# Side-chain replacements in a minibinder against a DUF1330 protein

The target is a bacterial DUF1330 domain-containing protein.

Target sequence: MPKGYWINHVEEIIDQEAFGRYVTKVNALVERGEFKMIAIGPVAKTQIGAKDMQFAAVAEFETFEKAMSFKSHPDYVDALNEMGDDETKVVKRTSCVVSG

Starting minibinder, 63 residues: MKPKIRVLKVQRKEFEDGKIVTVITVVVTYPNGREQGKVLNVIRDGKKVTTIMFNVNLDAVLQ

The two are predicted to dock like this:
């Protein structure tokens, strides 16, 4: 079973309080071992592309299947609910899933 | 008893639009000996300062 990865880039945090509540719940998932946060930091270099992202994060899941389904996991949905039904009012980010 | 905090690194980037992002990587050691990697993201955009803290696996921050 290959691992799975979420590759995330954050362009802007619009509502710090709501995003912070979301991250607090995500932090609990990391502590509990649902996935690993294996890289996070400011974007050191944008090699190609027009967008200037502030920071990026890579989450590692034990299986690609888990990475593909985790956005609908009840505890992650609970974290997403902190940002309301339109997270674009809270944060501008991109996220994709890849197989290891 | 209070957790102990060890700063591992500080990274700073100023963007073309004037935003400054400072990322502070720490290890928190709790009284029971457990350790937790944390990454503090401090984003300065003019007068607005945003601080968000992420839990990170220790092996990722100690590499």
């Amino acid at each position: 079973m290959p691992k799975g990865y979420w590759i995330n880039h954050v362009e802007e945090i619009i509502d710090q309080e709501a995003f912070g509540r979301y991250v607090t719940k995500v932090n609990a998932l990391v502590e509990r071992g649902e996935f690993k946060m294996i890289a996070i930091g400011p974007v050191a270099k944008t090699q190609i592309g027009a967008k200037d992202m502030q920071f990026a994060a890579v989450a590692e899941f034990e299986t690609f299947e888990k990475a593909m389904s985790f956005k609908s996991h009840p505890d992650y949905v609970d974290a997403l609910n902190e940002m309301g039904d339109d997270e674009t009012k809270v944060v501008k980010r991109t996220s994709c899933v890849v197989s290891g | 008893m209070k957790p102990k905090i060890r700063v591992l690194k500080v990274q700073r980037k100023e963007f073309e639009d004037g935003k400054i992002v400072t990322v502070i990587t720490v290890v928190v050691t709790y009284p029971n000996g457990r350790e937790q990697g944390k990454v503090l993201n401090v984003i300065r955009d003019g007068k607005k300062v945003t601080t968000i803290m992420f839990n990170v696996n220790l092996d990722a921050v100690l590499q």

All structures and effects on binding described here are computed predictions, not laboratory measurements.

## Along the target's strands

The first step makes the replacement V23F in the binder's second strand, and the variant is predicted to bind better. The starting design cannot be placed reliably on the target, whereas Phe23 now rests against the target's Ile40, Gly41, Pro42 and Phe55. Glycine has no side chain, so this patch plausibly leaves room that a ring fills better than a short valine. V23F is carried forward.

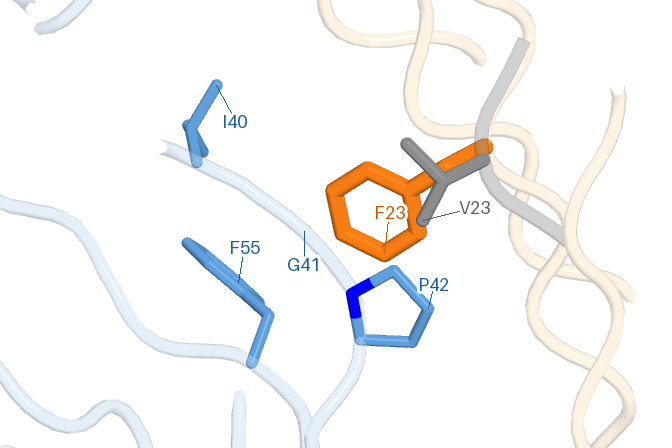
V23F beside the target's Ile40, Gly41, Pro42 and Phe55, with the old side chain gray, the new one orange and target residues blue. Here and below, any dashes link polar atoms that lie close in one sampled model; only those that persist from model to model count as bonds in the text.

Next come M53T in the fourth strand and N57D in the following loop, a pair that is predicted to bind better. The contacts do not show why. Binder position 53 keeps its backbone hydrogen bond to the target's Asn27, while position 57 still lies against the target's Lys36 and bonds to Met37, backbone to backbone. Threonine may suit the strand, and a negative aspartate may suit the nearby lysine, but neither can be credited alone. Both join the best design so far.

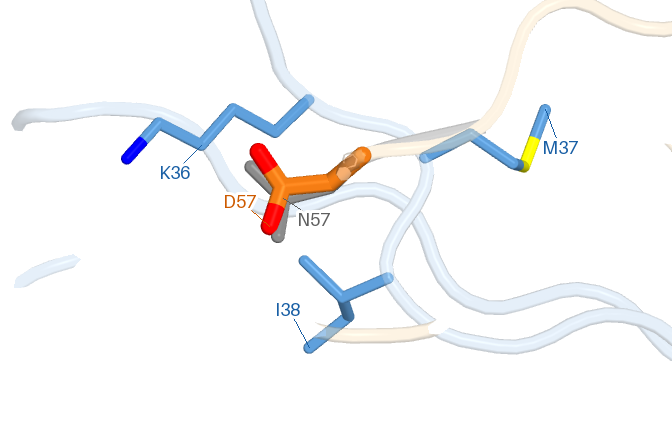
N57D with the target's Lys36, Met37 and Ile38.

With D57P at the same loop position, the design is predicted to bind far worse. Pro57 touches the target's Lys36 and Met37, but the backbone hydrogen bond to Met37 is gone. Proline lacks an amide hydrogen and restricts the backbone, so it probably distorts this stretch. Consistent with that, the binder's Asn55 and Val56 lose their respective contacts with the target's Val30 and Met37. Asp57 stays.

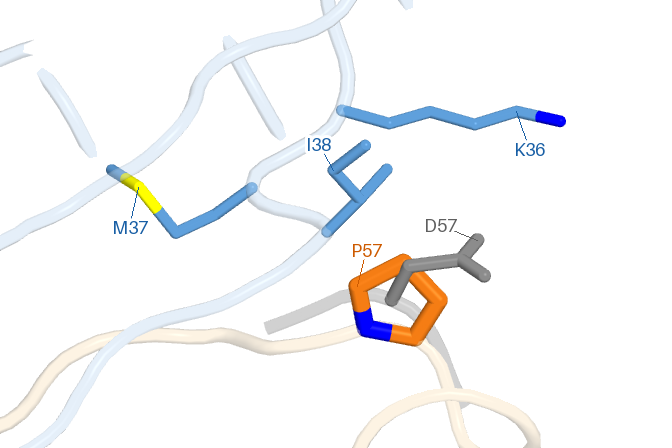
D57P with the target's Lys36, Met37 and Ile38.

A60S, in the binder's helix, leaves predicted binding about the same. Serine sits against the target's Ile38 just as alanine does, which suggests that this contact tolerates a small polar group without profiting from it. Ala60 is retained.

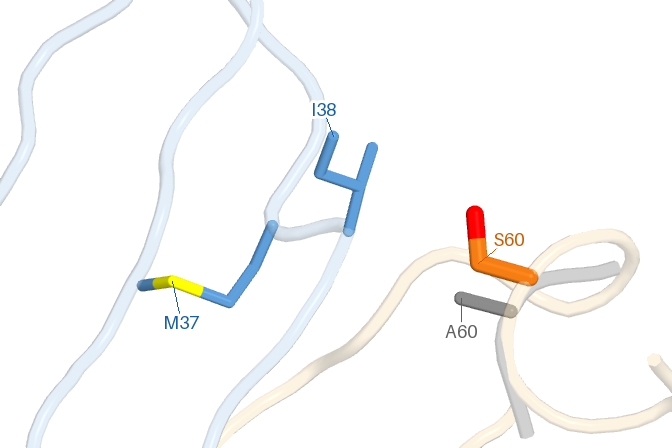
A60S near the target's Met37 and Ile38.

## The target's helical face and the Pro42 patch

Combining R34K in the third strand with I52V in the fourth gives a design that is predicted to bind worse. Lys34 preserves arginine's salt bridge with the target's Glu31. Ile52 covers Phe19, Gly20 and Val23 on the target's helical face, while valine, one carbon smaller, misses Gly20. Looser packing is a possible cause, although the lysine may also contribute. Neither replacement is kept.

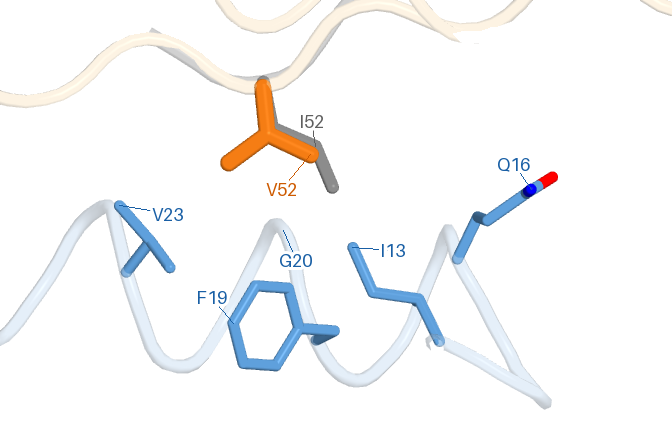
I52V among the target's Ile13, Gln16, Phe19, Gly20 and Val23.

The next step, F23I in the second strand, is predicted to bind far worse. In the best design so far, Phe23 spans the target's Gly41, Pro42 and Phe55, but isoleucine reaches only Pro42. The binder's Asn55 also loses its hydrogen bond to the backbone of the target's Asn27. Since valine and isoleucine both fall short, the patch seems to need the ring's reach and flat shape as well as its hydrophobicity. Phe23 remains.

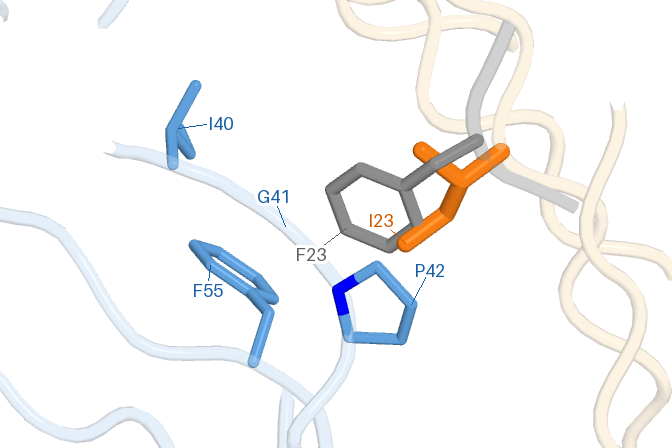
F23I beside the target's Ile40, Gly41, Pro42 and Phe55.

When I52L in the fourth strand accompanies D57N in the loop, the variant is predicted to bind worse. Leucine is as large as isoleucine but branches differently, and it keeps the target's Phe19 while losing Gly20 and Val23. Asn57 makes the same contacts as aspartate, without the charge beside the target's Lys36. Either difference could matter, and both replacements are dropped.

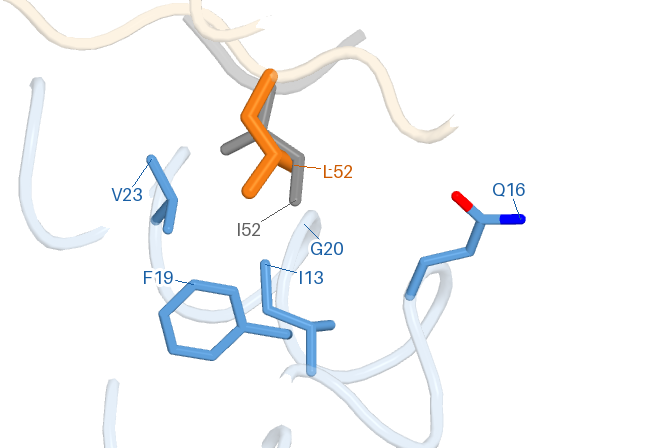
I52L among the target's Ile13, Gln16, Phe19, Gly20 and Val23.

K13E in the first strand and V39S in the third are together predicted to bind far worse, leaving no trustworthy model of the complex. Beforehand, Lys13 forms a salt bridge with the target's Asp52 and a hydrogen bond to the backbone of its Val43, while the binder's Val39 touches the target's Ile40. Glutamate would bring like charges together, and serine would weaken a hydrophobic contact. The step cannot separate these likely costs, and the pair is discarded.

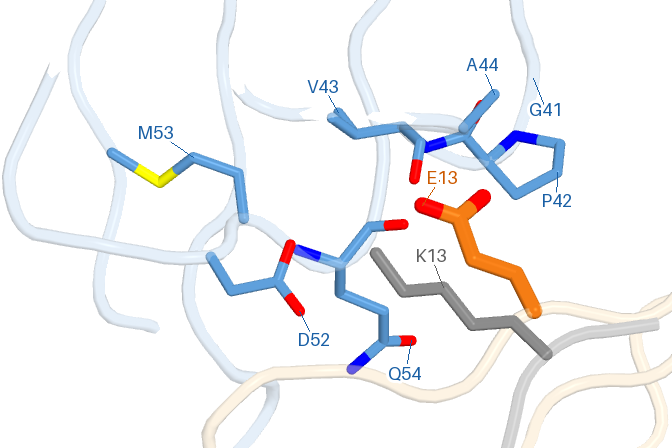
K13E, laid onto the earlier design's pose, near target residues including Pro42, Val43, Asp52 and Met53.

A variant carrying Q11L in the first strand and V56T in the loop is predicted to bind far worse. Leu11 meets the target's Pro42 as glutamine does, but binder position 56 trades the target's Met37 for Ile40. Threonine puts a hydroxyl where valine has a methyl, which may suit methionine poorly, though so modest a shift hardly explains the size of the loss. Gln11 and Val56 stay.

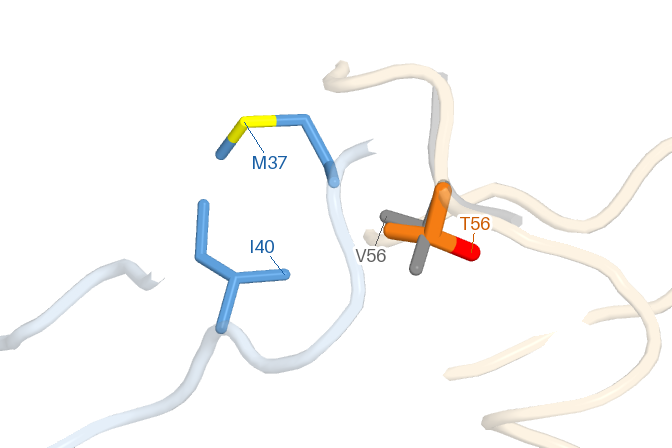
V56T with the target's Met37 and Ile40.

## The binder's helix and fourth strand

With A60Y in the helix, the design is predicted to bind about as well as before. Tyrosine keeps alanine's contact with the target's Ile38, extends to Ala39 and forms a hydrogen bond to the backbone of Ile40. Extra contacts need not bring a net gain, perhaps because holding a large side chain still and stripping its water have costs. The replacement is not adopted.

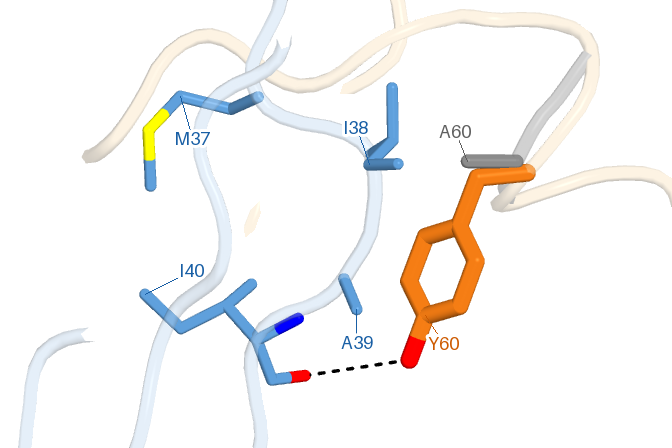
A60Y along the target's Met37, Ile38, Ala39 and Ile40.

F54D in the fourth strand, paired with A60R in the helix, is predicted to bind far worse, and the binder's placement becomes uncertain. Phe54 ordinarily nestles among the target's Val23, Ile40 and Phe55, linking its helical face to its strands. Burying a charged aspartate there should be costly. That makes F54D the likelier cause, given the tolerance seen at binder position 60, but arginine is not tested alone. Neither is kept.

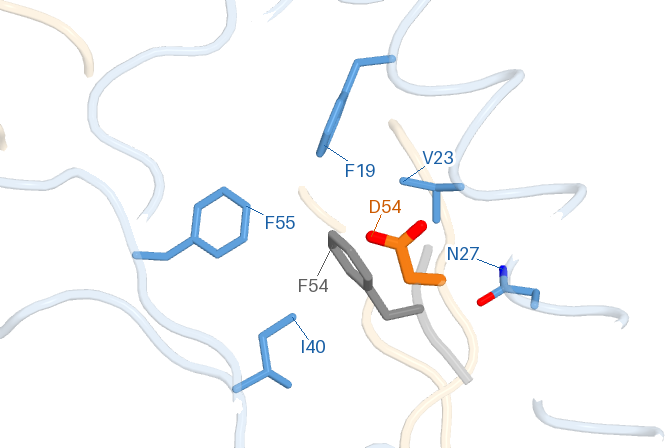
F54D, laid onto the earlier design's pose, with the target's Phe19, Val23, Asn27, Ile40 and Phe55.

The following step joins N41Q in the third strand to I52V, and the result is predicted to bind worse. Asn41 only grazes the target's Ile13, Gln54 and Phe55, whereas the longer glutamine settles against Phe55. This time Val52 retains the target's Phe19, Gly20 and Val23, so lost contacts do not explain the outcome. Both variants with Val52 fare worse, hinting that valine fills the site less well. The pair is set aside.

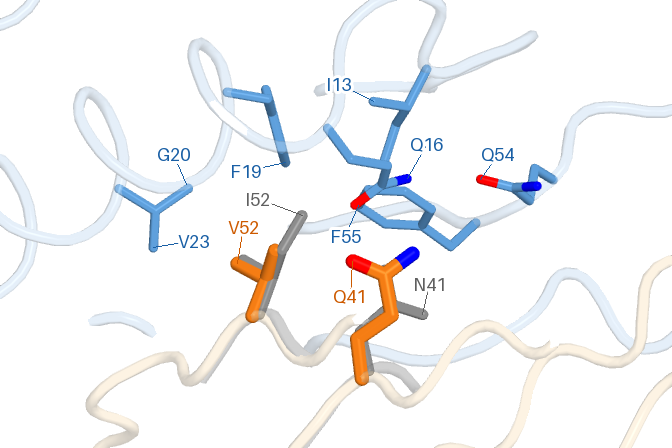
I52V and N41Q with target residues including Phe19, Gly20, Val23, Gln54 and Phe55.

After V21S in the second strand and N55Y in the fourth, the design is predicted to bind far worse and has no dependable position on the target. In the best design so far, Val21 touches the target's Gln54, and Asn55 lies against the target's Asn27 and Val30, hydrogen bonding with Asn27. Tyrosine may be too bulky there, or serine may weaken its strand and the Gln54 contact. Both replacements are left behind.

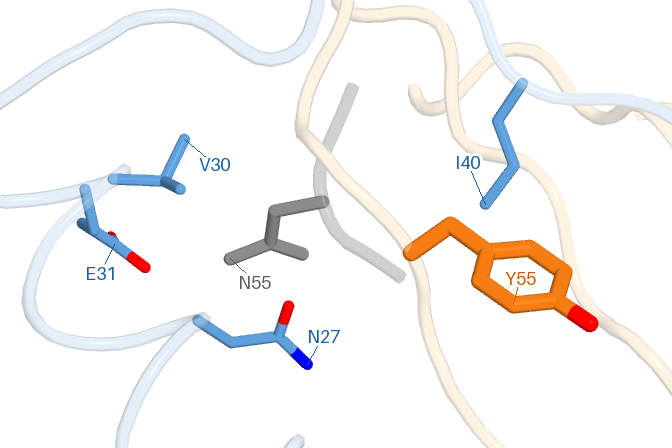
N55Y, laid onto the earlier design's pose, near the target's Asn27, Val30, Glu31 and Ile40.

On its own, I52H in the fourth strand is predicted to bind far worse. No convincing complex emerges, and here a single replacement is responsible. Histidine's flat, polar ring is presumably a poor substitute for isoleucine against the nonpolar surface of the target's Phe19, Gly20 and Val23. Ile52 is retained.

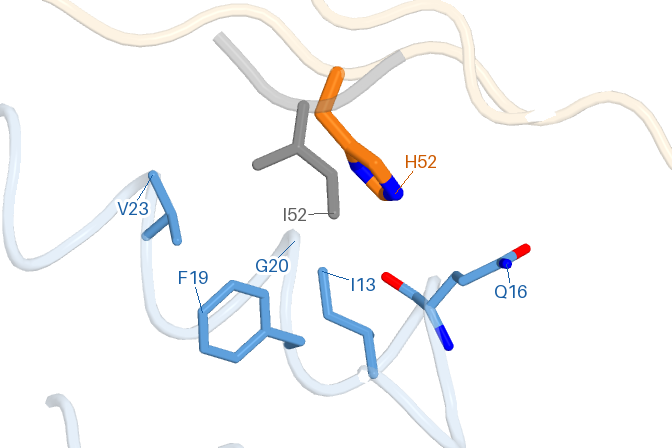
I52H, laid onto the earlier design's pose, among the target's Ile13, Gln16, Phe19, Gly20 and Val23.

## Around the target's Glu31 and the rim of the interface

N41Q returns in the third strand, now with N55I in the fourth, and this combination is predicted to bind better. Gln41 again rests on the target's Phe55. Ile55 gives up asparagine's side-chain hydrogen bond to the target's Asn27, keeps the one made by its own backbone, and extends its packing from Asn27 and Val30 to Glu31. That glutamate loses its salt bridge with the binder's Arg34 and gains a hydrogen bond from the binder's Gln36. Isoleucine's broader packing and preference for strands may help, but its share cannot be separated from glutamine's. Both enter the best design so far.

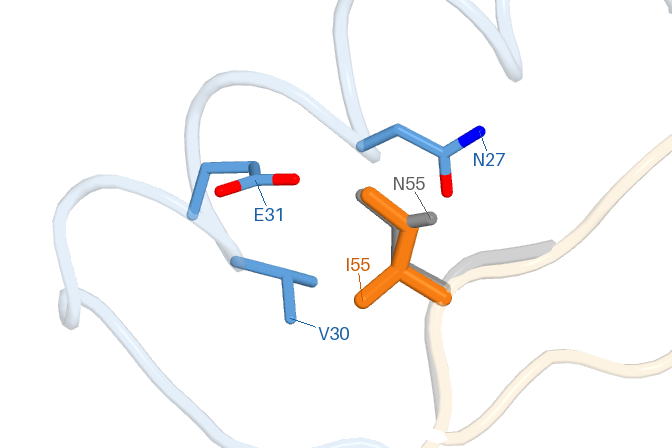
N55I against the target's Asn27, Val30 and Glu31.

Predicted binding is essentially unchanged by K19H in the second strand. Neither lysine nor histidine makes a lasting contact with the target here, which probably explains the indifference. Lys19 stays.

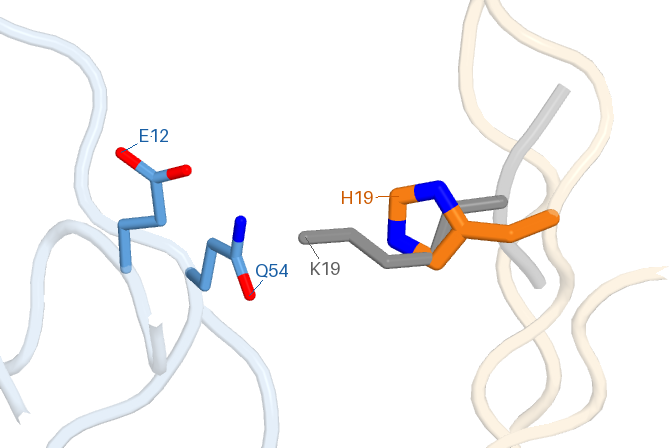
K19H with the target's Glu12 and Gln54.

With I55A in the fourth strand and D57Y in the loop, the variant is predicted to bind worse. Both positions keep their partners and backbone hydrogen bonds, and Tyr57 adds the target's Ile38, but the binder's Gln36 loses its bond to the target's Glu31. Alanine also offers less surface, and tyrosine removes the negative charge near the target's Lys36. Any of these could contribute, and neither replacement is carried forward.

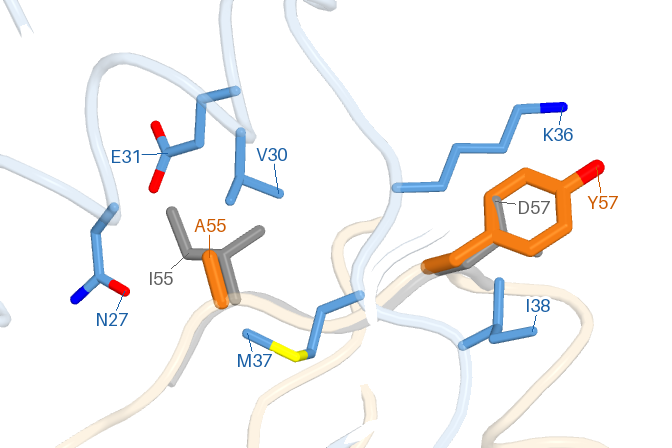
I55A and D57Y with the target's Asn27, Val30, Glu31, Lys36, Met37 and Ile38.

## The interface as a whole

The best design overall carries V23F, N41Q, M53T, N55I and N57D. It is predicted to bind far better than the start, with a confidently modelled interface.

Final sequence: MKPKIRVLKVQRKEFEDGKIVTFITVVVTYPNGREQGKVLQVIRDGKKVTTITFIVDLDAVLQ

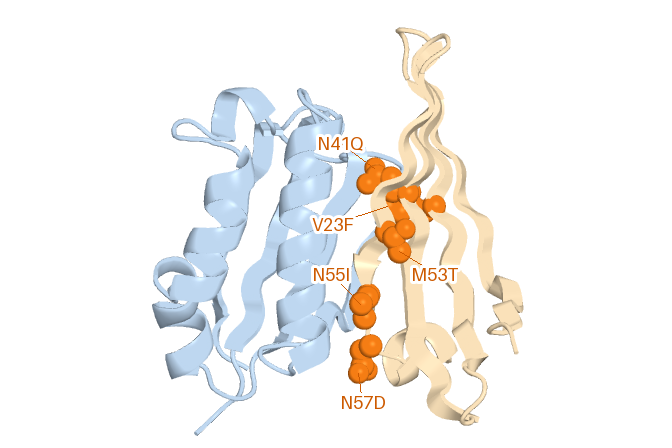
The whole final complex, with the target pale blue, the binder pale orange and the side chains that differ from the start as orange spheres.

The predictions favor a hydrophobic center with closely matched shapes. The clearest evidence is for an aromatic ring at binder position 23, over the target's Gly41, Pro42 and Phe55, and for isoleucine at binder position 52, against the target's Phe19, Gly20 and Val23. The binder's Phe54 connects these patches, although its importance is inferred from a paired replacement.

Around that center, the favored design has backbone hydrogen bonds from Thr53 and Ile55 to the target's Asn27, and from Asp57 to the target's Met37. Paired steps support, less firmly, a branched hydrophobic side chain at binder position 55 together with glutamine at 41, a negative charge at 57 and a positive one at 13.

The predictions argue against smaller aliphatic residues at binder position 23, histidine at 52 and proline at 57, and probably against valine or leucine at 52 and a buried negative charge at 54. The single replacements tried at binder positions 19 and 60 make little predicted difference, even when they add contacts, so the fit of the central side chains and the backbone bonds around them appear to matter most.